# Side-chain replacements in a minibinder against a Nostocales lysozyme

The target was a lysozyme from Nostocales.

Target sequence: MWGSTIKEDGSKWQLGDRITQERADKLLISQLGARYMRDLEQSVPFWEQMNEYQKGALLSFGYNLGSKFMTEGDFDSIRRILKNKQWEELPEILSLYRNPGTHVELGLKRRRYAEGLVWLGVSVEEAYRKAMAIAQISDRLSNTFQLQR

Starting binder sequence: MTKEERRLLRFALKIQVLLEFFFIVGDDEDDDDEIEEILRRSRELEKEMNEEDEEMDKNGDFLFN

Predicted starting complex, target first:
Amino acid sequence: MWGSTIKEDGSKWQLGDRITQERADKLLISQLGARYMRDLEQSVPFWEQMNEYQKGALLSFGYNLGSKFMTEGDFDSIRRILKNKQWEELPEILSLYRNPGTHVELGLKRRRYAEGLVWLGVSVEEAYRKAMAIAQISDRLSNTFQLQR
Amino acid sequence: MTKEERRLLRFALKIQVLLEFFFIVGDDEDDDDEIEEILRRSRELEKEMNEEDEEMDKNGDFLFN
């Protein structure tokens, strides 16, 4: 189950179970991925000017929070910067969408940070490693995003 | 679907697969050994997917020529 650490029978998800579940979910998401891509292609301004890393970061955001974030839900900040083509703001704006005060906030903070790094062209593995270094919710998102780079 | 669109979707799926582990490993205290195992398994899955894509592209190109 997405976002759950407890199975329906009350046992905890184990690492092997989670890798198997992610493989099954990946096959399902692959069958639905074209729909998500079309939703973003039709709604995100300047989509065709984005490179693969930028598109991938936004697709990851949409897989997590819904592919209609430009038109539905409470996403005013990311809508504004995308409509105004303020692309340098995107990594920081992503961090707003971490569900503050909930038990999933640290995981979402890590995910948003990794998505911001991917937006900037960092490889997915390096983005994952850097996001795992965030040990607590209060950790400051580093402006050592290699902005020149 | 074009080759470029399939490549984008595979990239986005790699991101999705890997980033879901933030919710699992964080609960288990961020064990470095567990992180490295996750990255190793992710690379194995990516290799399998790339091999399947290359076979599909080869067969598709052959069949549609």

All structures here were computed, and every verdict on binding is a prediction drawn from a modelled interface rather than a measurement.

## E20S and F23E

The replacements E20S and F23E, in the binder's first helix, were together predicted to strengthen binding. E20 had formed a salt bridge with target R111 but lay near the like charge of target E22, whereas serine only brushed R111. F23 had rested against target V104, G107 and L108, and glutamate exchanged these contacts for a hydrogen bond to target N64. Relief of repulsion, the new bond or both may have helped. This variant became the current lead.

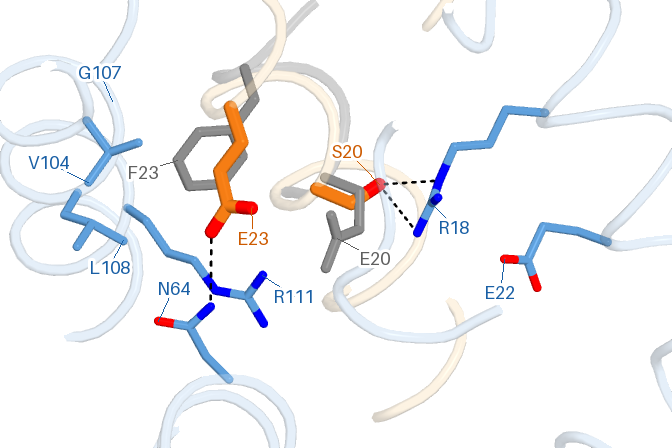
F23E and E20S, with old side chains gray, new ones orange, and target residues including E22, N64 and R111 blue. In every panel, a dashed line is a polar contact in that particular model; the text counts only contacts that most of the models share.

## L8Y and R41K

The variant with L8Y and R41K was expected to be a much weaker binder than the current lead and was dropped. In the first helix, L8 had fitted against target M37, K55 and L59, while tyrosine lay against target E52 and K55. Nearby, binder F11 lost target G56, V118 and V124. Lysine at 41, in the second helix, preserved contact with target I19, so the bulky tyrosine seemed the likelier cause.

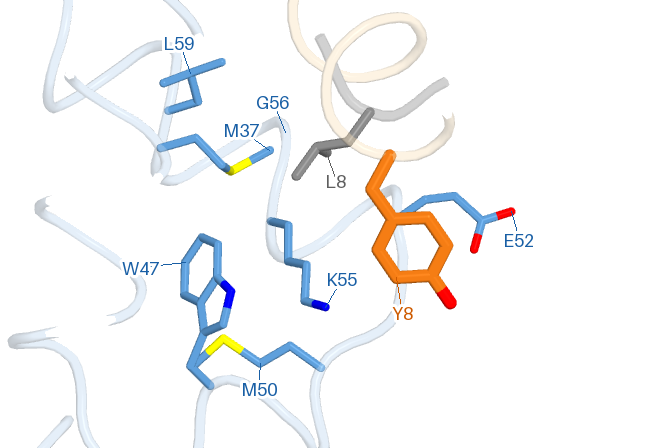
L8Y beside target M37, E52, K55 and L59.

## L9I and E44A

The predicted effect of L9I with E44A was neutral, and neither was kept. Isoleucine, an isomer of leucine, covered the same target residues from the first helix: G33, A34 and M37. Position 44, in the second helix, had no lasting contact with the target before or after.

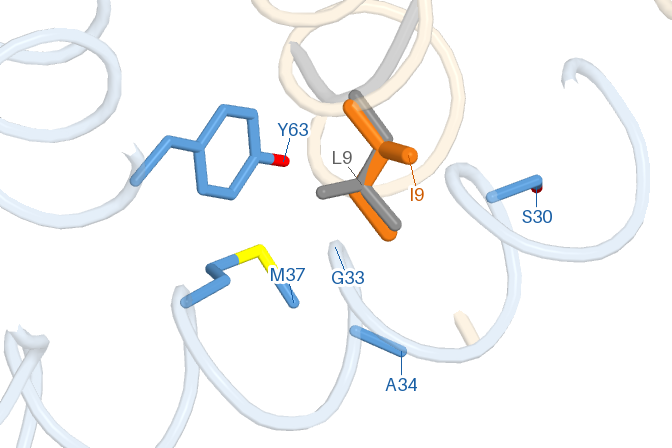
L9I beside target G33, A34 and M37.

## S20Q and I35E

S20Q and I35E left predicted binding about the same, so the current lead stood. Glutamine at 20 only grazed target R111, as serine had. In the second helix, I35 had touched target Y128 and M132, and glutamate retained only Y128. The binder also shifted, bringing its L13 and Q16 against target L28, which may have offset the loss.

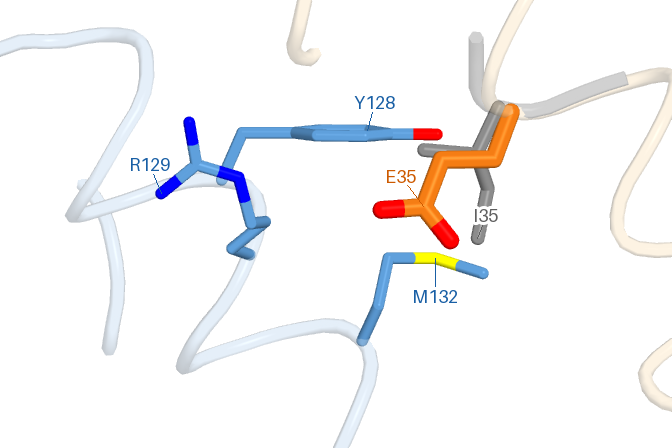
I35E with target Y128, R129 and M132.

## E23H and L45Q

Combining E23H with L45Q was predicted to weaken binding, and the pair was discarded. Histidine lost the glutamate's hydrogen bond to target N64 and scarcely reached target G107. In the second helix, glutamine gave up the faint contact of L45 with target R23. Neither found a substantial new partner, and either could have been responsible.

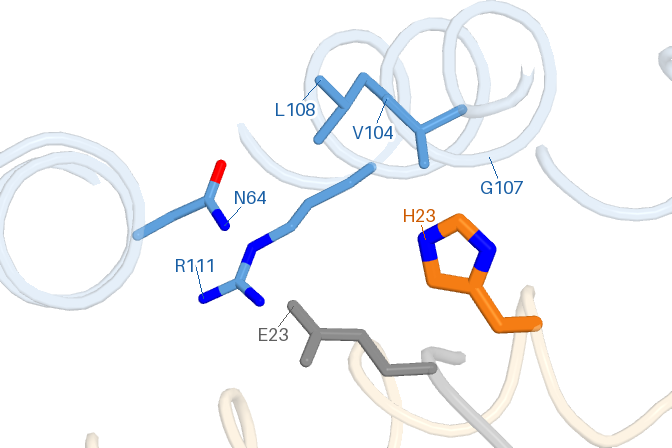
E23H near target N64, G107 and R111.

## E23Q and E52A

With E23Q and E52A, binding was expected to be essentially unchanged, and the variant was set aside. Glutamine at 23 hydrogen-bonded to target R111 in place of N64. Alanine removed the salt bridge between binder E52, in the second helix, and target K26. Unless the effects cancelled, neither negative charge appeared essential.

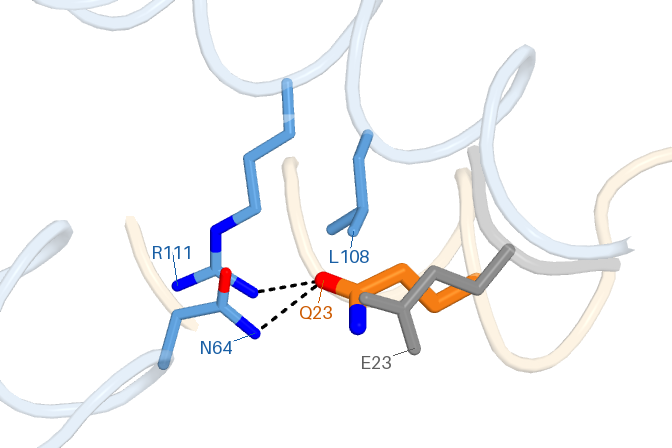
E23Q with target N64, L108 and R111.

## R41Q and E44S

The second-helix replacements R41Q and E44S had a neutral predicted effect and were not retained. Glutamine lay against target I19 as arginine had, and serine gave the previously unengaged position 44 a hydrogen bond to target R23. Elsewhere, binder E23 lost its bond to target N64, so gains and losses may have balanced.

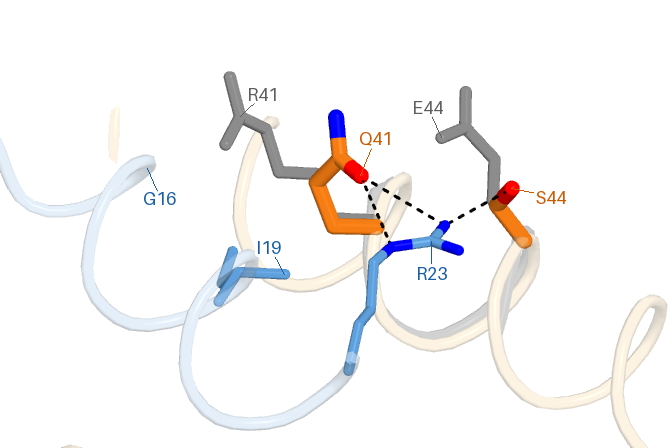
R41Q and E44S near target G16, I19 and R23.

## A12S and E48Y

A variant carrying A12S and E48Y was expected to bind about as well as the current lead, which stayed in place. In the first helix, serine kept the alanine's contacts with target L59 and Y63 and added a hydrogen bond to Y63. In the second, tyrosine traded a salt bridge with target R23 for a hydrogen bond to it and packing against both R23 and target I19. These added contacts brought no net predicted benefit.

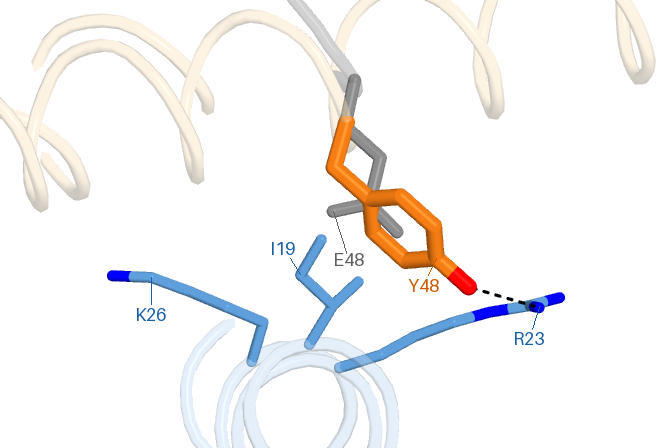
E48Y beside target I19, R23 and K26.

## L39F and R41H

For L39F with R41H, both in the second helix, the predicted effect was positive. Phenylalanine kept the leucine's contacts with target E125 and R129 and also reached target Y128. Histidine held on to target I19 and added target R23. The rings may have covered this surface more fully, and removing an arginine near R23 may have eased repulsion, although the contributions could not be separated. The variant became the current lead.

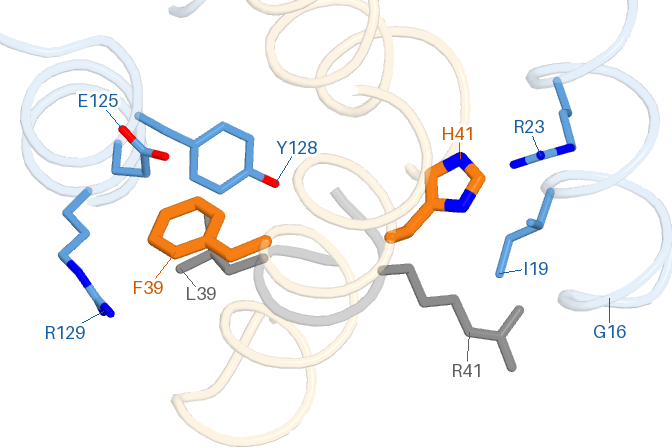
R41H and L39F with target I19, R23, E125, Y128 and R129.

## F11I and H41D

F11I and H41D were predicted to weaken binding greatly and were rejected. F11 had spread over target E52, Y53, G56 and V118, and H41 over target I19 and R23. The variant could not be placed reliably on the target, so its contacts were unknown. Loss of the broad aromatic face at 11 was one plausible cause, and a charged aspartate beside the nonpolar I19 was another.

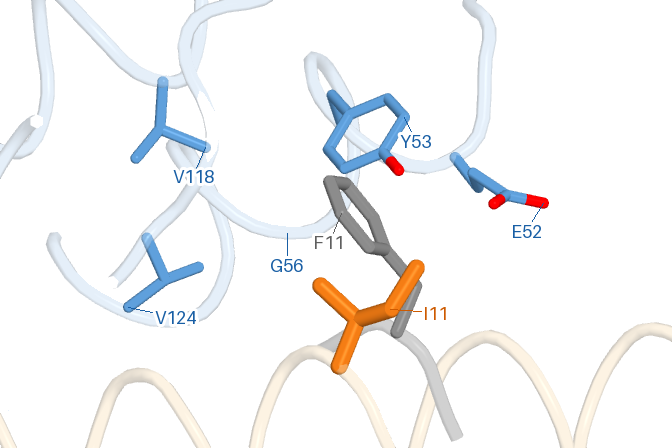
F11I with target E52, Y53, G56 and V118.

## L8I and L18G

The predicted effect of L8I with L18G was strongly negative, and the current lead was unchanged. These first-helix leucines had met the target at M37, K55 and L59 (position 8) and at V124 and E125 (position 18). No dependable arrangement emerged for the new complex. Glycine removes the side chain and tends to destabilize helices, while isoleucine branches close to the backbone, so either could have disturbed the fit.

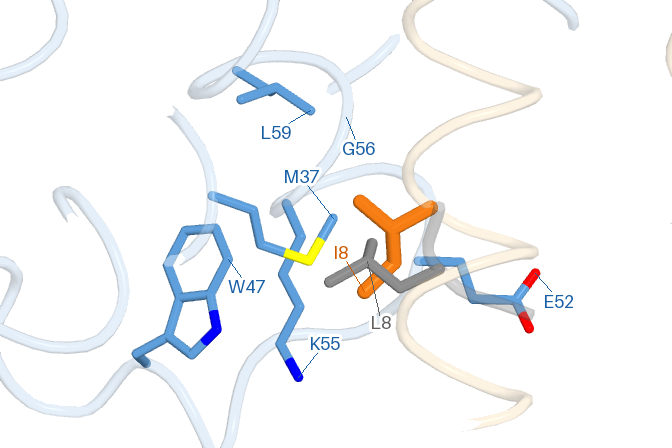
L8I among target M37, K55 and L59.

## E5A and I35A

The variant bearing E5A and I35A was expected to be a weaker binder and was not kept. Early in the first helix, E5 had touched target M37 and paired with target R38, though near the like charge of target E41. Alanine there merely skimmed M37, and alanine at 35 lost target Y128. The binder shifted, parting its A12 from target Y63, perhaps because the shortened side chains no longer steadied it.

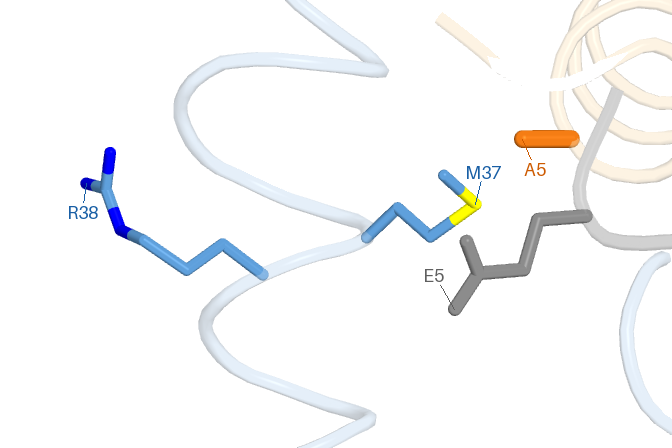
E5A next to target M37 and R38.

## R7K and L9K

Introducing R7K and L9K into the first helix had a negative predicted effect, and both were discarded. R7 had leaned on target E52, which lysine hardly reached. At 9, lysine kept target M37 but exchanged target G33 and A34 for S30. Binder E5 also lost its salt bridge to target R38. An added positive charge may have suited this largely nonpolar patch poorly, though R7K could have contributed.

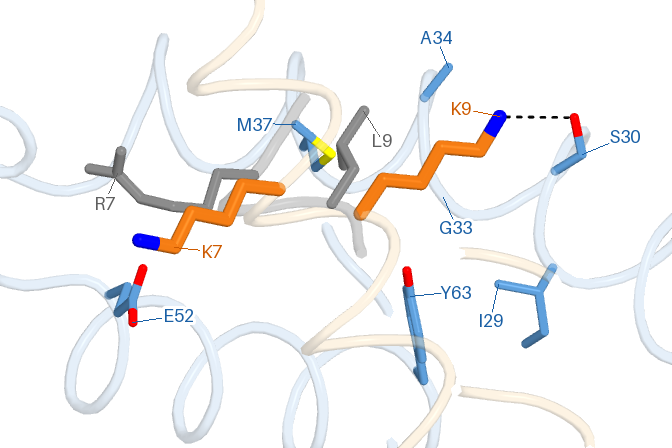
L9K and R7K with target S30, A34, M37 and E52.

## F21L and F22K

F21L with F22K, late in the first helix, was predicted to weaken binding sharply and went no further. F21 had contacted target I19, E22 and Y128, whereas leucine found no steady partner. F22 had nestled among target G107, R110, R111, Y128, A131 and M132, but lysine kept only Y128 and M132, and the binder moved. Lost aromatic packing probably mattered, as might a positive charge beside the target's arginines.

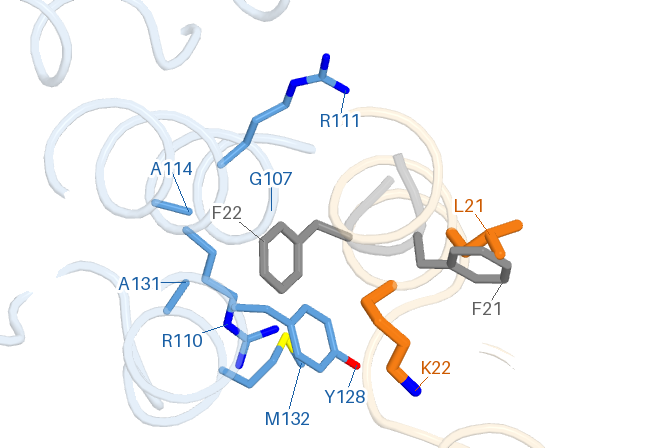
F22K and F21L with target R110, R111, Y128 and M132.

## L9T and D30L

The variant with L9T and D30L was expected to be a stronger binder and became the current lead. Threonine gave up target G33 and A34 and only brushed M37. In the loop between the helices, leucine at 30 lost the aspartate's hydrogen bond to target Y128 but stayed against target M132. Binder L18 gained target Y128, and binder L19 gained target V124. A nonpolar neighbour may have suited M132, but the contacts at the replaced positions did not clearly explain the result.

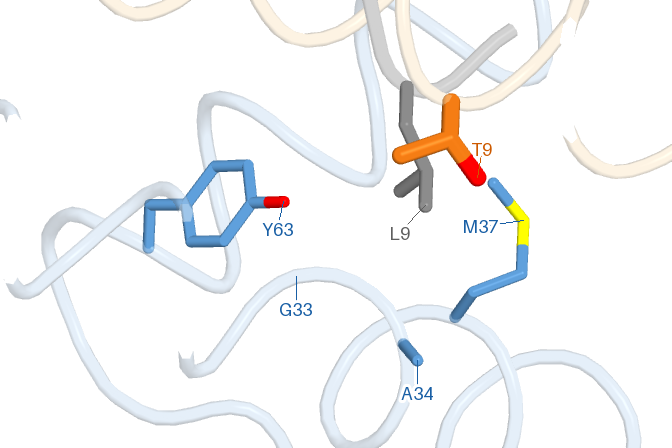
L9T near target G33, A34 and M37.

## L19Q and S20I

L19Q and S20I had a large negative predicted effect and were rejected. In the first helix, L19 had sat among target R111, A114, E115 and V124, and S20 by now had a hydrogen bond to target K26. The variant's position was too uncertain to assign contacts. A polar amide may have fitted the leucine's niche poorly, and isoleucine lacks the serine's hydroxyl.

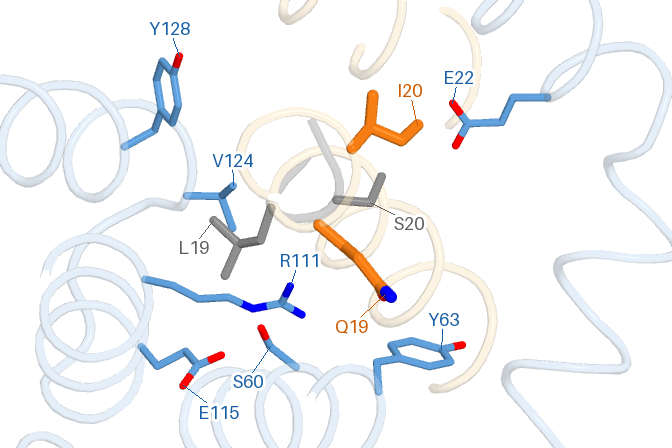
L19Q and S20I with target E22, R111, E115 and V124.

## L18Y and L19E

Together, L18Y and L19E were predicted to weaken binding severely, so the current lead remained. Tyrosine kept target V124 and Y128 but lost E125. Glutamate left target A114, E115 and V124, forming a salt bridge with target R110 and a hydrogen bond to Y128. The binder shifted, and its V17 and S20 parted from target K26. The new polar bonds apparently could not make up for the leucines' fit.

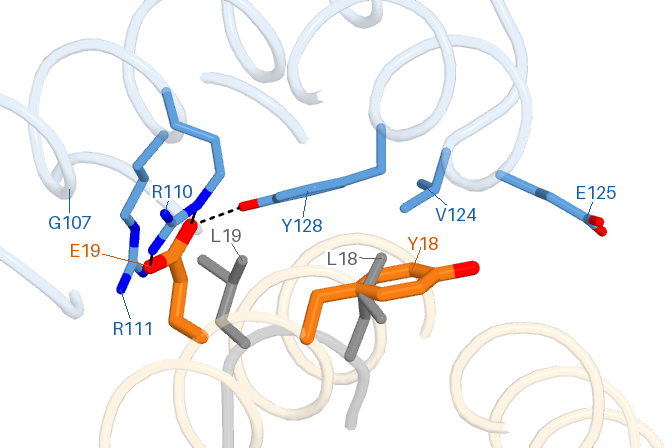
L19E and L18Y near target R110, V124 and Y128, with the old binder laid onto the new pose.

## V25G and F39L

The variant combining V25G with the reversion F39L was expected to be a far weaker binder and was dropped. At the end of the first helix, glycine lost the valine's contact with target M132 and only grazed target T5. Leucine at 39 kept target E125 and R129 but lost Y128. This was consistent with a useful aromatic contact at 39, although glycine may also have loosened the helix end.

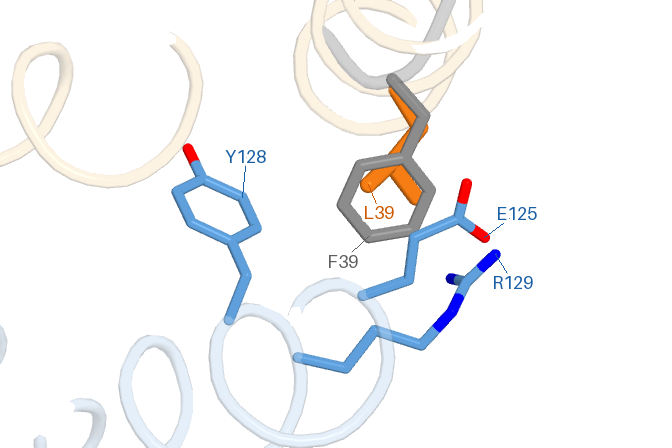
F39L beside target E125, Y128 and R129.

## L8I and F22V

The predicted effect of L8I with F22V was strongly negative, and neither was adopted. Isoleucine kept target M37 and K55 but lost target E52, while valine no longer reached target A114 and A131. The binder shifted, drawing its K14 and L19 away from target V124, and fresh contacts by binder F11 did not compensate. Valine was plausibly too small for the site, though both new residues are also β-branched and less suited to helices.

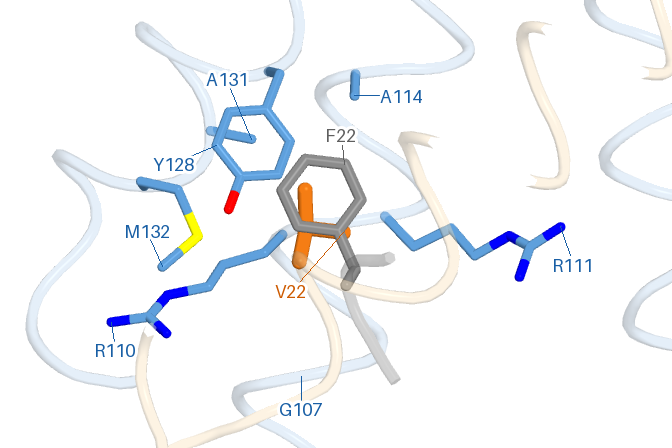
F22V among target R110, R111, A114, Y128, A131 and M132.

## The resulting design

The best design carried L9T, E20S, F23E, D30L, L39F and R41H, and was expected to be a much stronger binder than the starting design, with a confidently modelled interface.

Final binder sequence: MTKEERRLTRFALKIQVLLSFFEIVGDDELDDDEIEEIFRHSRELEKEMNEEDEEMDKNGDFLFN

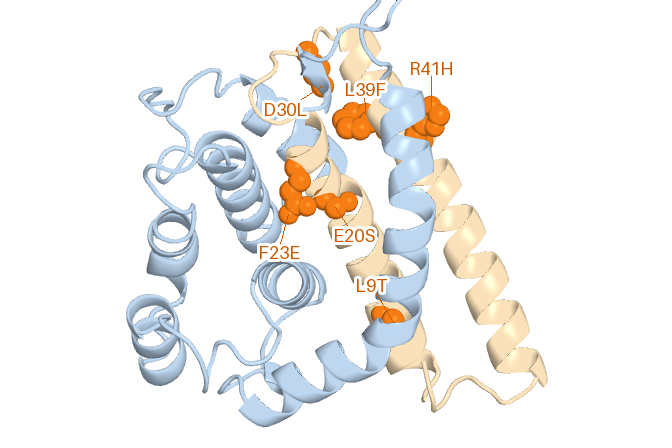
The whole final complex, with the target pale blue, the binder pale orange and side chains that differ from the start as orange spheres.

## What this target wants from a binder

The predictions favored a hydrophobic face along the binder's first helix: leucine at 8 against target M37 and K55, phenylalanine at 11 against target Y53, leucines at 18 and 19 around target V124, and phenylalanine at 22 among target R110, R111, Y128 and M132. Binder F21 and V25 extended this face. Because replacements came in pairs, each position's role remained an inference.

Around that core, the predictions favored small polar residues at binder positions 9 and 20, a hydrogen-bonding glutamate or glutamine at 23, and leucine at 30 beside target M132. On the second helix they favored phenylalanine at 39 against target Y128 and histidine at 41 against target I19. Binder positions 12, 44, 48 and 52 appeared tolerant of the replacements tried.

The predictions disfavored variants that shrank the binder's phenylalanines at 11, 21, 22 or 39, reshaped L8, made 19 polar or charged, put lysine at 9, trimmed both 5 and 35 to alanine, or introduced glycine into the first helix. Overall, they favored preserving close nonpolar packing over adding hydrogen bonds or salt bridges.